The binder in this study covers a patch on the HicA toxin from Chitinophaga, the toxic half of a toxin-antitoxin pair. The patch runs from a helix across neighboring strands and loops, mixing a tyrosine and other hydrophobic side chains with several positively charged ones. All the structures and binding effects described here are computed, with no measurements behind them.

The target sequence: MNFIALSDVPLDAFRSFLQEQGYRFGCIPCGHEKWCKEGKLRPIVLRMSADPVPAYIIMNALRAMGVAVSELLHFLETWRRGIKKEPEIPALS

The starting design, an 87-residue minibinder: MEEELERILGPELFEEFRRYFAADPARARKVMRLLVRLQRFKEANPGEESSPEEDAVYAELVDALGEALAAPPGQDELLARLMDAVQ

Folding the sequences together gives this model.
């Protein structure tokens, strides 16, 4: 089970992951946030007070996105190192 | 309400739900009510964007499931499947 590895997903990291997957912030229910993507009928709902993000929310979201857990875990490695912002100049030479 | 919930979840998932919440019947009833209400929204407006009222009910479900996290390993999968069933 990968839910133990998912017990430390920071809310901001998961928000960034959703943006990379093409989701946009939508309407906010009281104390919650809704993330939507064109072509997807199912929004992803997060709790603004839940940091880190609970594993069941992450699992539901990944299934709604059609994205493997491994892709999130890889993203988290780069996010935690802080290299996500500017990992390097692409090979422009 | 239980008959309707079994229809929503299917017999296997419904049985897992009953086992998981057996020790907390008040929470089981709350989760059942929320699941049934969400199914009614889906049936009334199939394929439509969720209303603010529906969003509030879904948010309440997410919170109620989070309150049940004292479960043994693997129960996050069950909770996620319950959410899947009414999306």
């Amino acid at each position: 089970m990968n839910f133990i590895a998912l017990s430390d997903v920071p809310l901001d990291a998961f928000r960034s992951f959703l943006q990379e997957q093409g989701y946009r912030f939508g309407c906010i229910p009281c104390g919650h946030e809704k993330w939507c993507k064109e072509g997807k009928l199912r929004p992803i709902v997060l709790r603004m007070s839940a940091d880190p993000v609970p594993a069941y929310i992450i699992m539901n979201a990944l299934r709604a996105m059609g994205v493997a857990v491994s892709e999130l875990l890889h993203f988290l490695e780069t996010w935690r190192r802080g290299i996500k912002k500017e990992p390097e100049i692409p090979a422009l030479s | 309400m239980e008959e309707e919930l079994e229809r929503i979840l299917g017999p296997e998932l419904f049985e897992e739900f009953r086992r998981y919440f057996a020790a907390d019947p008040a929470r089981a009833r709350k989760v059942m009510r929320l699941l049934v209400r969400l199914q009614r929204f889906k049936e009334a407006n199939p394929g439509e964007e969720s209303s603010p009222e529906e969003d509030a009910v879904y948010a309440e479900l997410v919170d109620a499931l989070g309150e049940a996290l004292a479960a043994p390993p693997g129960q996050d999968e069950l909770l996620a499947r319950l959410m899947d069933a009414v999306q």

The binder meets the target mainly through its fourth and fifth helices. Each mutant is built on the best design so far and compared with it.

Q: What happens when we change the binder's glycine 66 to aspartate? This helix 4 residue has no side chain, and its backbone hydrogen bonds to the target's Tyr56.

A: Predicted affinity increases, and the mutation is kept. Asp66 forms a salt bridge with the target's Arg47 and hydrogen bonds to Tyr56. Elsewhere, the binder's Val62 loses contact with Arg47, but its Ser50 now rests on the target's Pro43, its Tyr58 leans on the target's Arg42, and its Glu54 pairs with that same arginine. The likely benefit is a carboxylate placed where it can serve both a positive charge and a hydrogen bond donor.

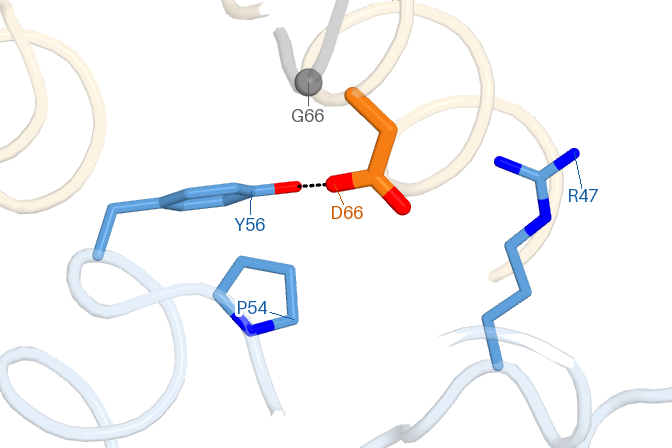
Glycine 66 to aspartate beside Arg47, Pro54 and Tyr56, with the old residue in gray, the new side chain in orange and the target's residues in blue. Throughout, dashed lines are the polar contacts of just the one model drawn; the description keeps to bonds found in a majority of the models.

Q: What about glutamate 49 to valine, glutamate 54 to lysine and glycine 74 to phenylalanine together? Glu54, in helix 4, has that salt bridge with Arg42, while loop residues Glu49 and Gly74 only graze the target's Leu41 and Phe3, respectively.

A: Predicted affinity decreases sharply, and no reliable bound structure emerges. A lysine facing Arg42 would turn attraction into repulsion, which makes it a suspect, but this mutant cannot separate the three mutations.

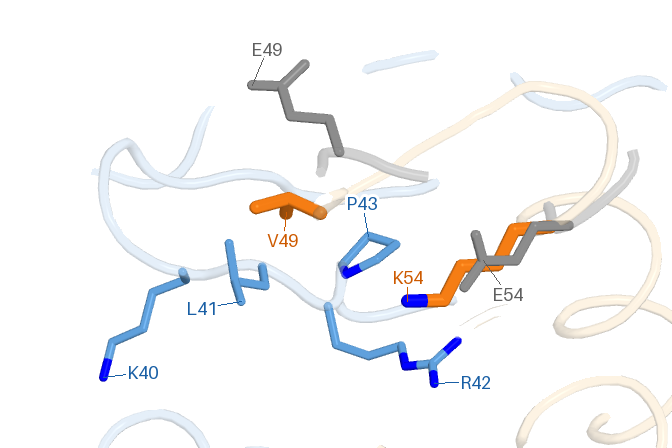
Glutamate 54 to lysine and glutamate 49 to valine, overlaid on the earlier design's pose near the target's Lys40, Leu41, Arg42 and Pro43.

Q: Suppose we change only glutamate 54 to tyrosine, at the position that pairs with the target's Arg42?

A: There is a large decrease in predicted affinity, again without a dependable pose. An aromatic ring can stack against arginine, but it carries no negative charge, so losing the salt bridge is a plausible cause.

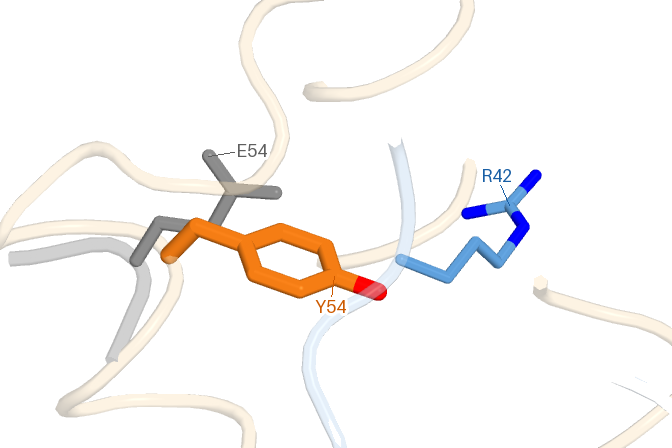
Glutamate 54 to tyrosine, next to the target's Arg42.

Q: How does glutamine 87 to asparagine fare? The binder's C-terminal residue lies against the target's Arg42 and hydrogen bonds to its Asn60.

A: Predicted affinity stays about the same, and Gln87 is retained. The shorter amide still touches Arg42 but loses the bond to Asn60, and the binder's Asp76 leaves the target's Phe3. A hydrogen bond from a flexible chain end probably contributes little.

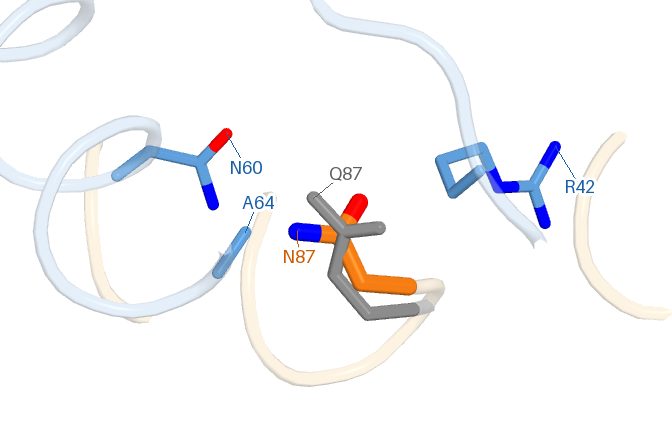
Glutamine 87 to asparagine, with the target's Arg42, Asn60 and Ala64.

Q: What does methionine 83 to isoleucine do? From helix 5, Met83 nestles against the target's Tyr56, Ile57 and Asn60.

A: It greatly decreases predicted affinity. Ile83 keeps Tyr56 and Asn60 but no longer reaches Ile57. Other contacts go too, including the salt bridge from the binder's Glu77 to the target's Arg63. Both side chains are hydrophobic, so shape is the likely issue: methionine is long and flexible, whereas isoleucine branches close to the backbone.

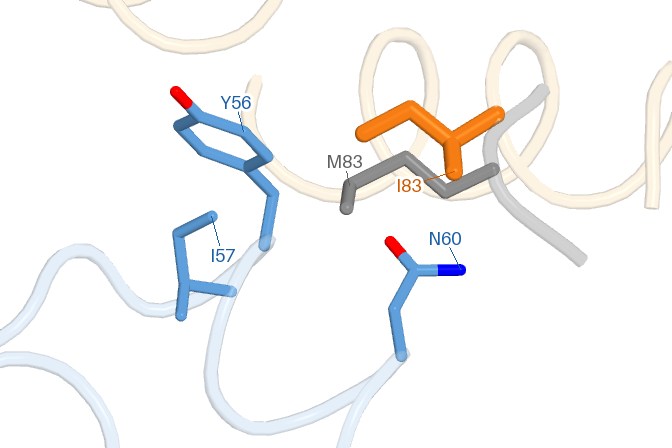
Methionine 83 to isoleucine, facing the target's Tyr56, Ile57 and Asn60.

Q: And aspartate 84 to asparagine? This helix 5 residue hydrogen bonds to the target's Asn60 and forms a salt bridge with its Arg63.

A: Predicted affinity decreases. Asn84 still touches Arg63 and has a backbone hydrogen bond with Asn60, but the salt bridge is gone. So is the one between Glu54 and Arg42, and the binder's Lys42 now sits close to that like-charged arginine. Since aspartate and asparagine are nearly the same size, the missing charge is the probable cause.

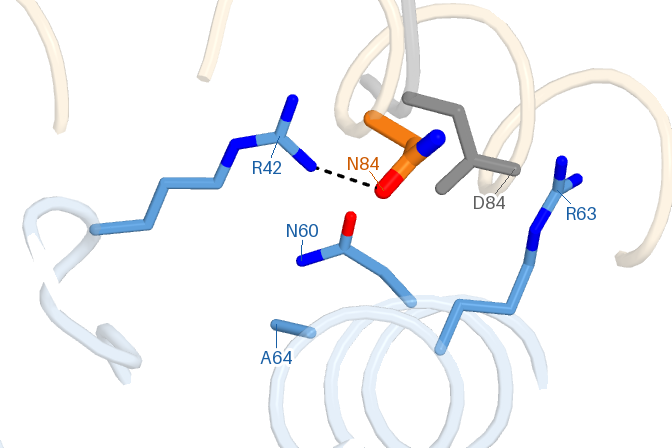
Aspartate 84 to asparagine, among the target's Arg42, Asn60, Arg63 and Ala64.

Q: What follows from leucine 38 to asparagine? Leu38 sits in helix 3 and only brushes the target's Arg42.

A: The decrease in predicted affinity is steep, and the mutant has no convincing pose. So faint a contact does not explain this. Leucine may help hold the binder's own helices together, a job that suits polar asparagine poorly.

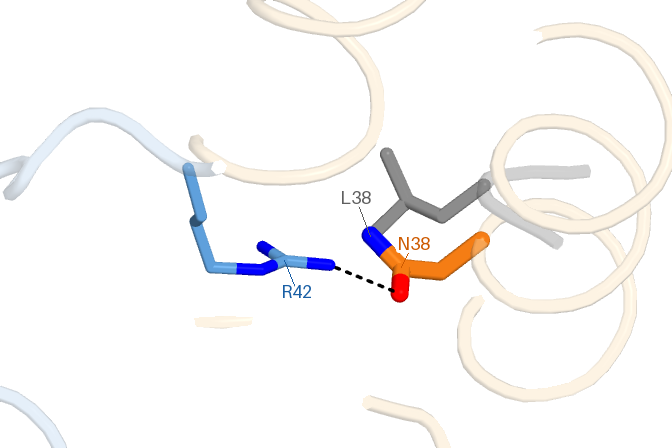
Leucine 38 to asparagine, near the target's Arg42.

Q: What if we combine aspartate 63 to histidine, leucine 65 to methionine and methionine 83 to glutamine? In helix 4, Asp63 bonds to the target's His32 and Arg47, and Leu65 rests on its Tyr56. Met83 contacts Tyr56, Ile57 and Asn60.

A: Predicted affinity decreases greatly, leaving no trustworthy model of the complex. The mutant removes a salt-bridging acid and puts a polar group at a hydrophobic contact. Either could hurt, but the loss cannot be assigned to any one of the three mutations.

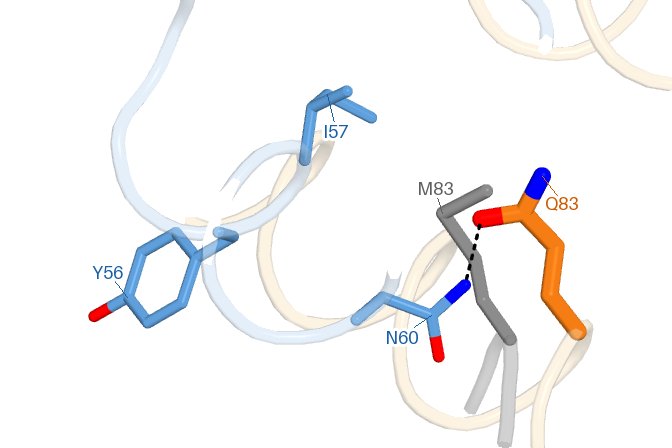
Methionine 83 to glutamine, with the target's Tyr56, Ile57 and Asn60.

Q: What is the effect of tyrosine 58 to tryptophan? This helix 4 tyrosine lies against the target's Arg42 and Val45 and hydrogen bonds to the backbone of its Pro43.

A: This one increases predicted affinity and becomes the best design so far. Trp58 gives up the hydrogen bond and the Arg42 contact, and instead covers Pro43 and Val45. The binder's Lys42 and Glu54 now press against Arg42. The broader ring probably buries the nonpolar proline and valine well enough to outweigh the lost bond.

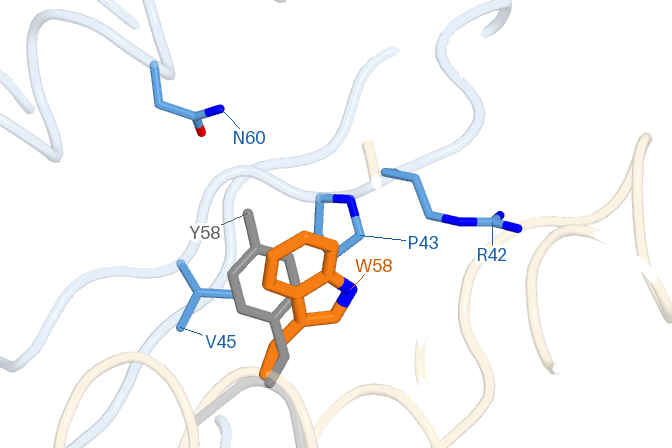
Tyrosine 58 to tryptophan, beside the target's Arg42, Pro43, Val45 and Asn60.

Q: Next door in helix 4, Ala59 touches the target's His32. What comes of changing alanine 59 to isoleucine?

A: Predicted affinity decreases by a wide margin. Ile59 keeps His32 and adds the target's Ile28, but Trp58 comes off Pro43, Val62 comes off Val45, and Glu54 fits less closely against Arg42. The bulkier side chain seems to prop helix 4 away from the target, gaining one contact at its neighbors' expense.

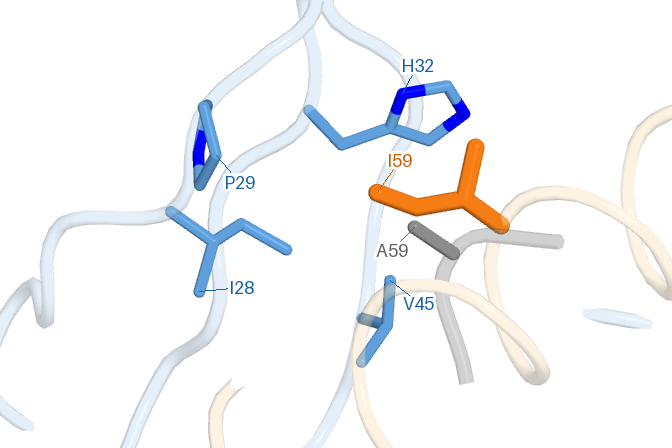
Alanine 59 to isoleucine, with the target's Ile28, Pro29, His32 and Val45.

Q: How about glutamate 54 to aspartate? Glu54 now both lies along the target's Arg42 and forms a salt bridge with it.

A: A large decrease in predicted affinity results, with no credible bound pose. The charge is unchanged, but aspartate is one carbon shorter and also less favorable in a helix. Taken with the tyrosine mutant, this suggests the position needs both the charge and the reach of glutamate.

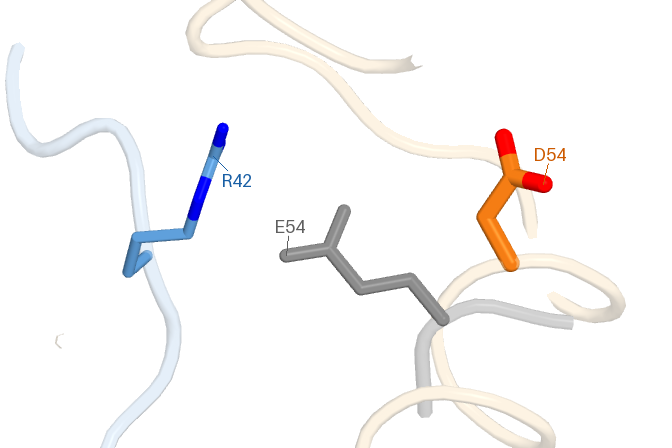
Glutamate 54 to aspartate, overlaid on the earlier design's pose beside the target's Arg42.

Q: What happens with serine 50 to arginine? Ser50 is in the loop before helix 4, resting on the target's Pro43.

A: Predicted affinity decreases. Arg50 still touches Pro43, but it brings a positive charge close to the target's Arg42, and Glu54 loses its salt bridge there. New contacts by Asp66 and Gln87 do not make up for it. Both bulk and repulsion may be disturbing this corner.

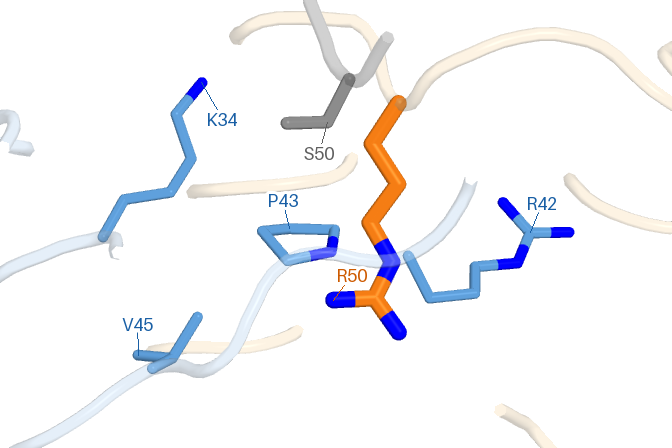
Serine 50 to arginine, near the target's Lys34, Arg42, Pro43 and Val45.

Q: And leucine 79 to valine? Leu79 is one of the helix 5 residues surrounding the target's Tyr56.

A: The mutant shows a decrease in predicted affinity. Val79 still touches Tyr56 and nothing else shifts, so the contacts offer no clear explanation. Valine's smaller size or weaker preference for helices may contribute.

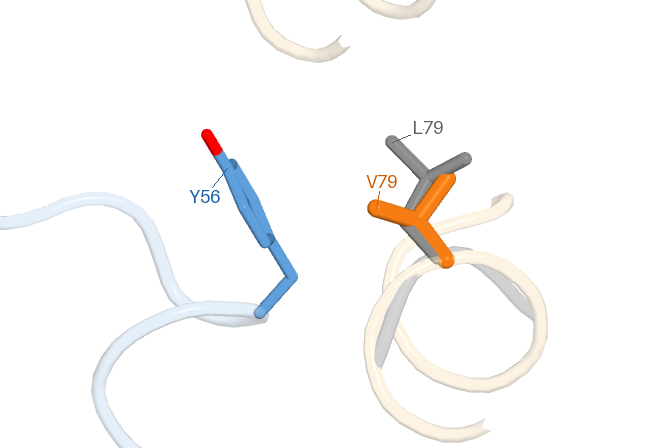
Leucine 79 to valine, against the target's Tyr56.

Q: What about serine 50 to methionine, at the loop position that touches the target's Pro43?

A: Predicted affinity decreases dramatically, and the binder cannot be placed with confidence. Methionine is uncharged, so repulsion cannot be the whole story at this position. A long side chain may simply fit badly here.

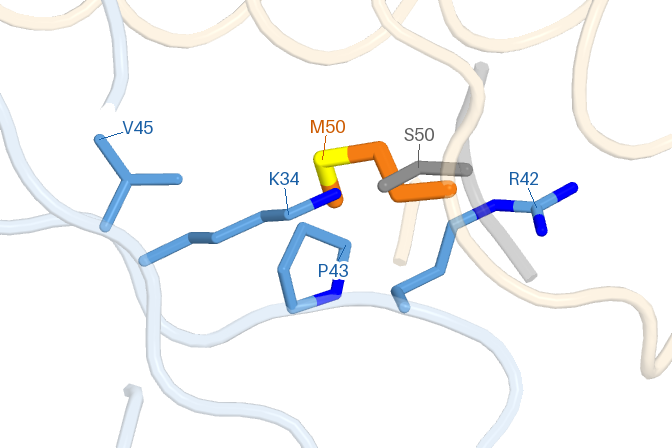
Serine 50 to methionine, overlaid on the earlier design's pose near the target's Lys34, Arg42, Pro43 and Val45.

Q: What do glutamate 48 to glutamine, leucine 69 to valine and proline 72 to arginine do together? Leu69, in helix 4, rests on the target's Tyr56. In the loops, Glu48 skims the target's Leu41 and Arg42, and Pro72 has no consistent contact.

A: Predicted affinity increases, and all three mutations are carried forward. Val69 stays on Tyr56, Gln48 grazes only Leu41, and Arg72 has no steady partner. Asp66 gains a backbone hydrogen bond with Tyr56, while Glu54 keeps its salt bridge but lies less snugly against Arg42. These small shifts do not clearly explain the gain, and no single mutation can take the credit.

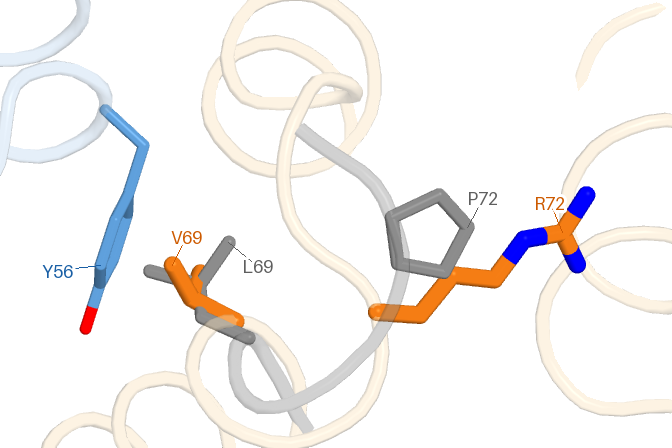
Leucine 69 to valine and proline 72 to arginine, with the target's Tyr56.

Q: What if we change glutamate 49 to arginine, leucine 65 to glycine and leucine 79 to valine? Glu49 now forms a salt bridge with the target's Arg24, and both leucines touch its Tyr56.

A: Together they decrease predicted affinity. Arg49 loses the salt bridge and merely brushes Leu41, Gly65 hardly meets Tyr56, and Val79 stays in contact. A few contacts form elsewhere, but Met83 slips off the target's Ile57. The reversed charge and the missing leucine side chain are both plausible costs.

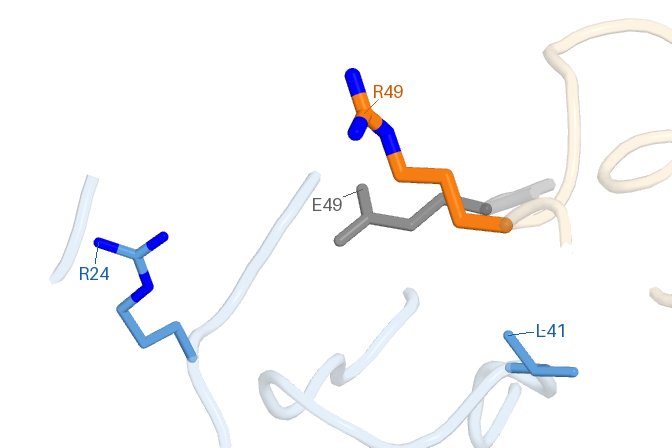
Glutamate 49 to arginine, near the target's Arg24 and Leu41.

Q: How does leucine 79 to valine behave alone in this design, where Leu79 still rests on the target's Tyr56?

A: Predicted affinity is essentially unchanged, and Leu79 stays. Val79 holds on to Tyr56, though the binder's Ala80 leaves Asn60 and its Gln87 leaves Arg42. The same mutation was costly earlier, so its effect may depend on the surrounding residues, perhaps the nearby Val69. This result also points toward positions 49 and 65 as the source of the previous mutant's loss.

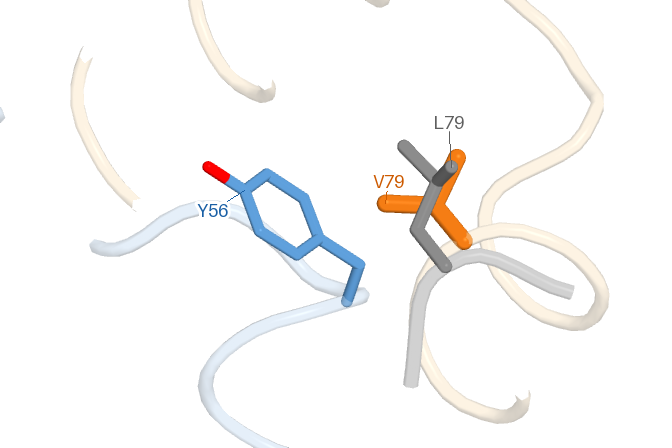
Leucine 79 to valine in the design carrying Val69, beside the target's Tyr56.

Q: What does serine 50 to glutamate do at the binder's loop contact with the target's Pro43?

A: It decreases predicted affinity. Glu50 keeps the Pro43 contact but forms no salt bridge, despite the target's nearby Lys34. Positive, neutral and negative replacements have all done worse than serine, and all are longer, so the position probably favors a small residue.

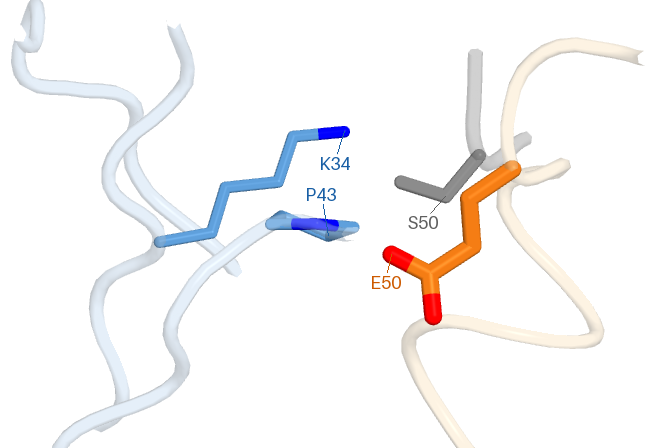
Serine 50 to glutamate, with the target's Lys34 and Pro43.

The best design overall carries five mutations: glycine 66 to aspartate, tyrosine 58 to tryptophan, and the trio of glutamate 48 to glutamine, leucine 69 to valine and proline 72 to arginine. Its predicted affinity is far higher than the starting design's, and its interface is modelled with confidence.

Its sequence: MEEELERILGPELFEEFRRYFAADPARARKVMRLLVRLQRFKEANPGQESSPEEDAVWAELVDALDEAVAARPGQDELLARLMDAVQ

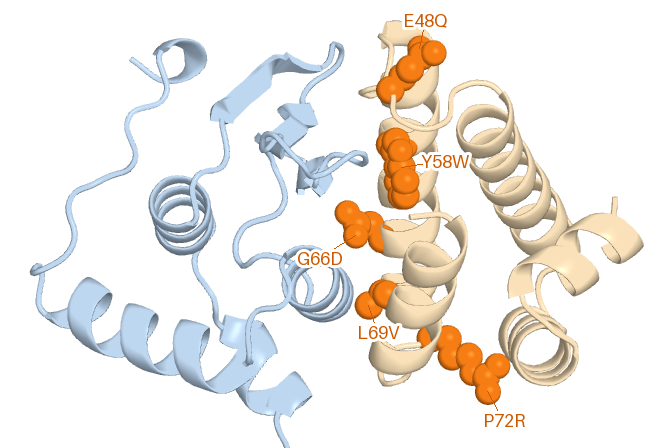
The whole final complex, with the target in pale blue, the binder in pale orange and the side chains that differ from the start as orange spheres.

So what does this target want from a binder? The predictions favor a hydrophobic cradle for its Tyr56, built from the binder's Val62, Leu65, Val69, Leu79, Ala80 and Met83, with the long methionine also reaching the target's Ile57. They favor a broad aromatic ring at binder position 58, covering the target's Pro43 and Val45.

Around that core, they favor acids placed to meet the target's positive charges. The clearest cases are the binder's Glu54 with Arg42, Asp66 with Arg47 and Asp84 with Arg63. The modelled interface also pairs the binder's Glu49 with Arg24, Asp55 with Lys34, Asp63 with Arg47 and Glu77 with Arg63.

The predictions argue against enlarging the binder's Ser50 or Ala59, shortening or neutralizing Glu54, removing the charge of Asp84, putting a branched side chain at position 83, or making Leu38 polar, even though that leucine hardly meets the target.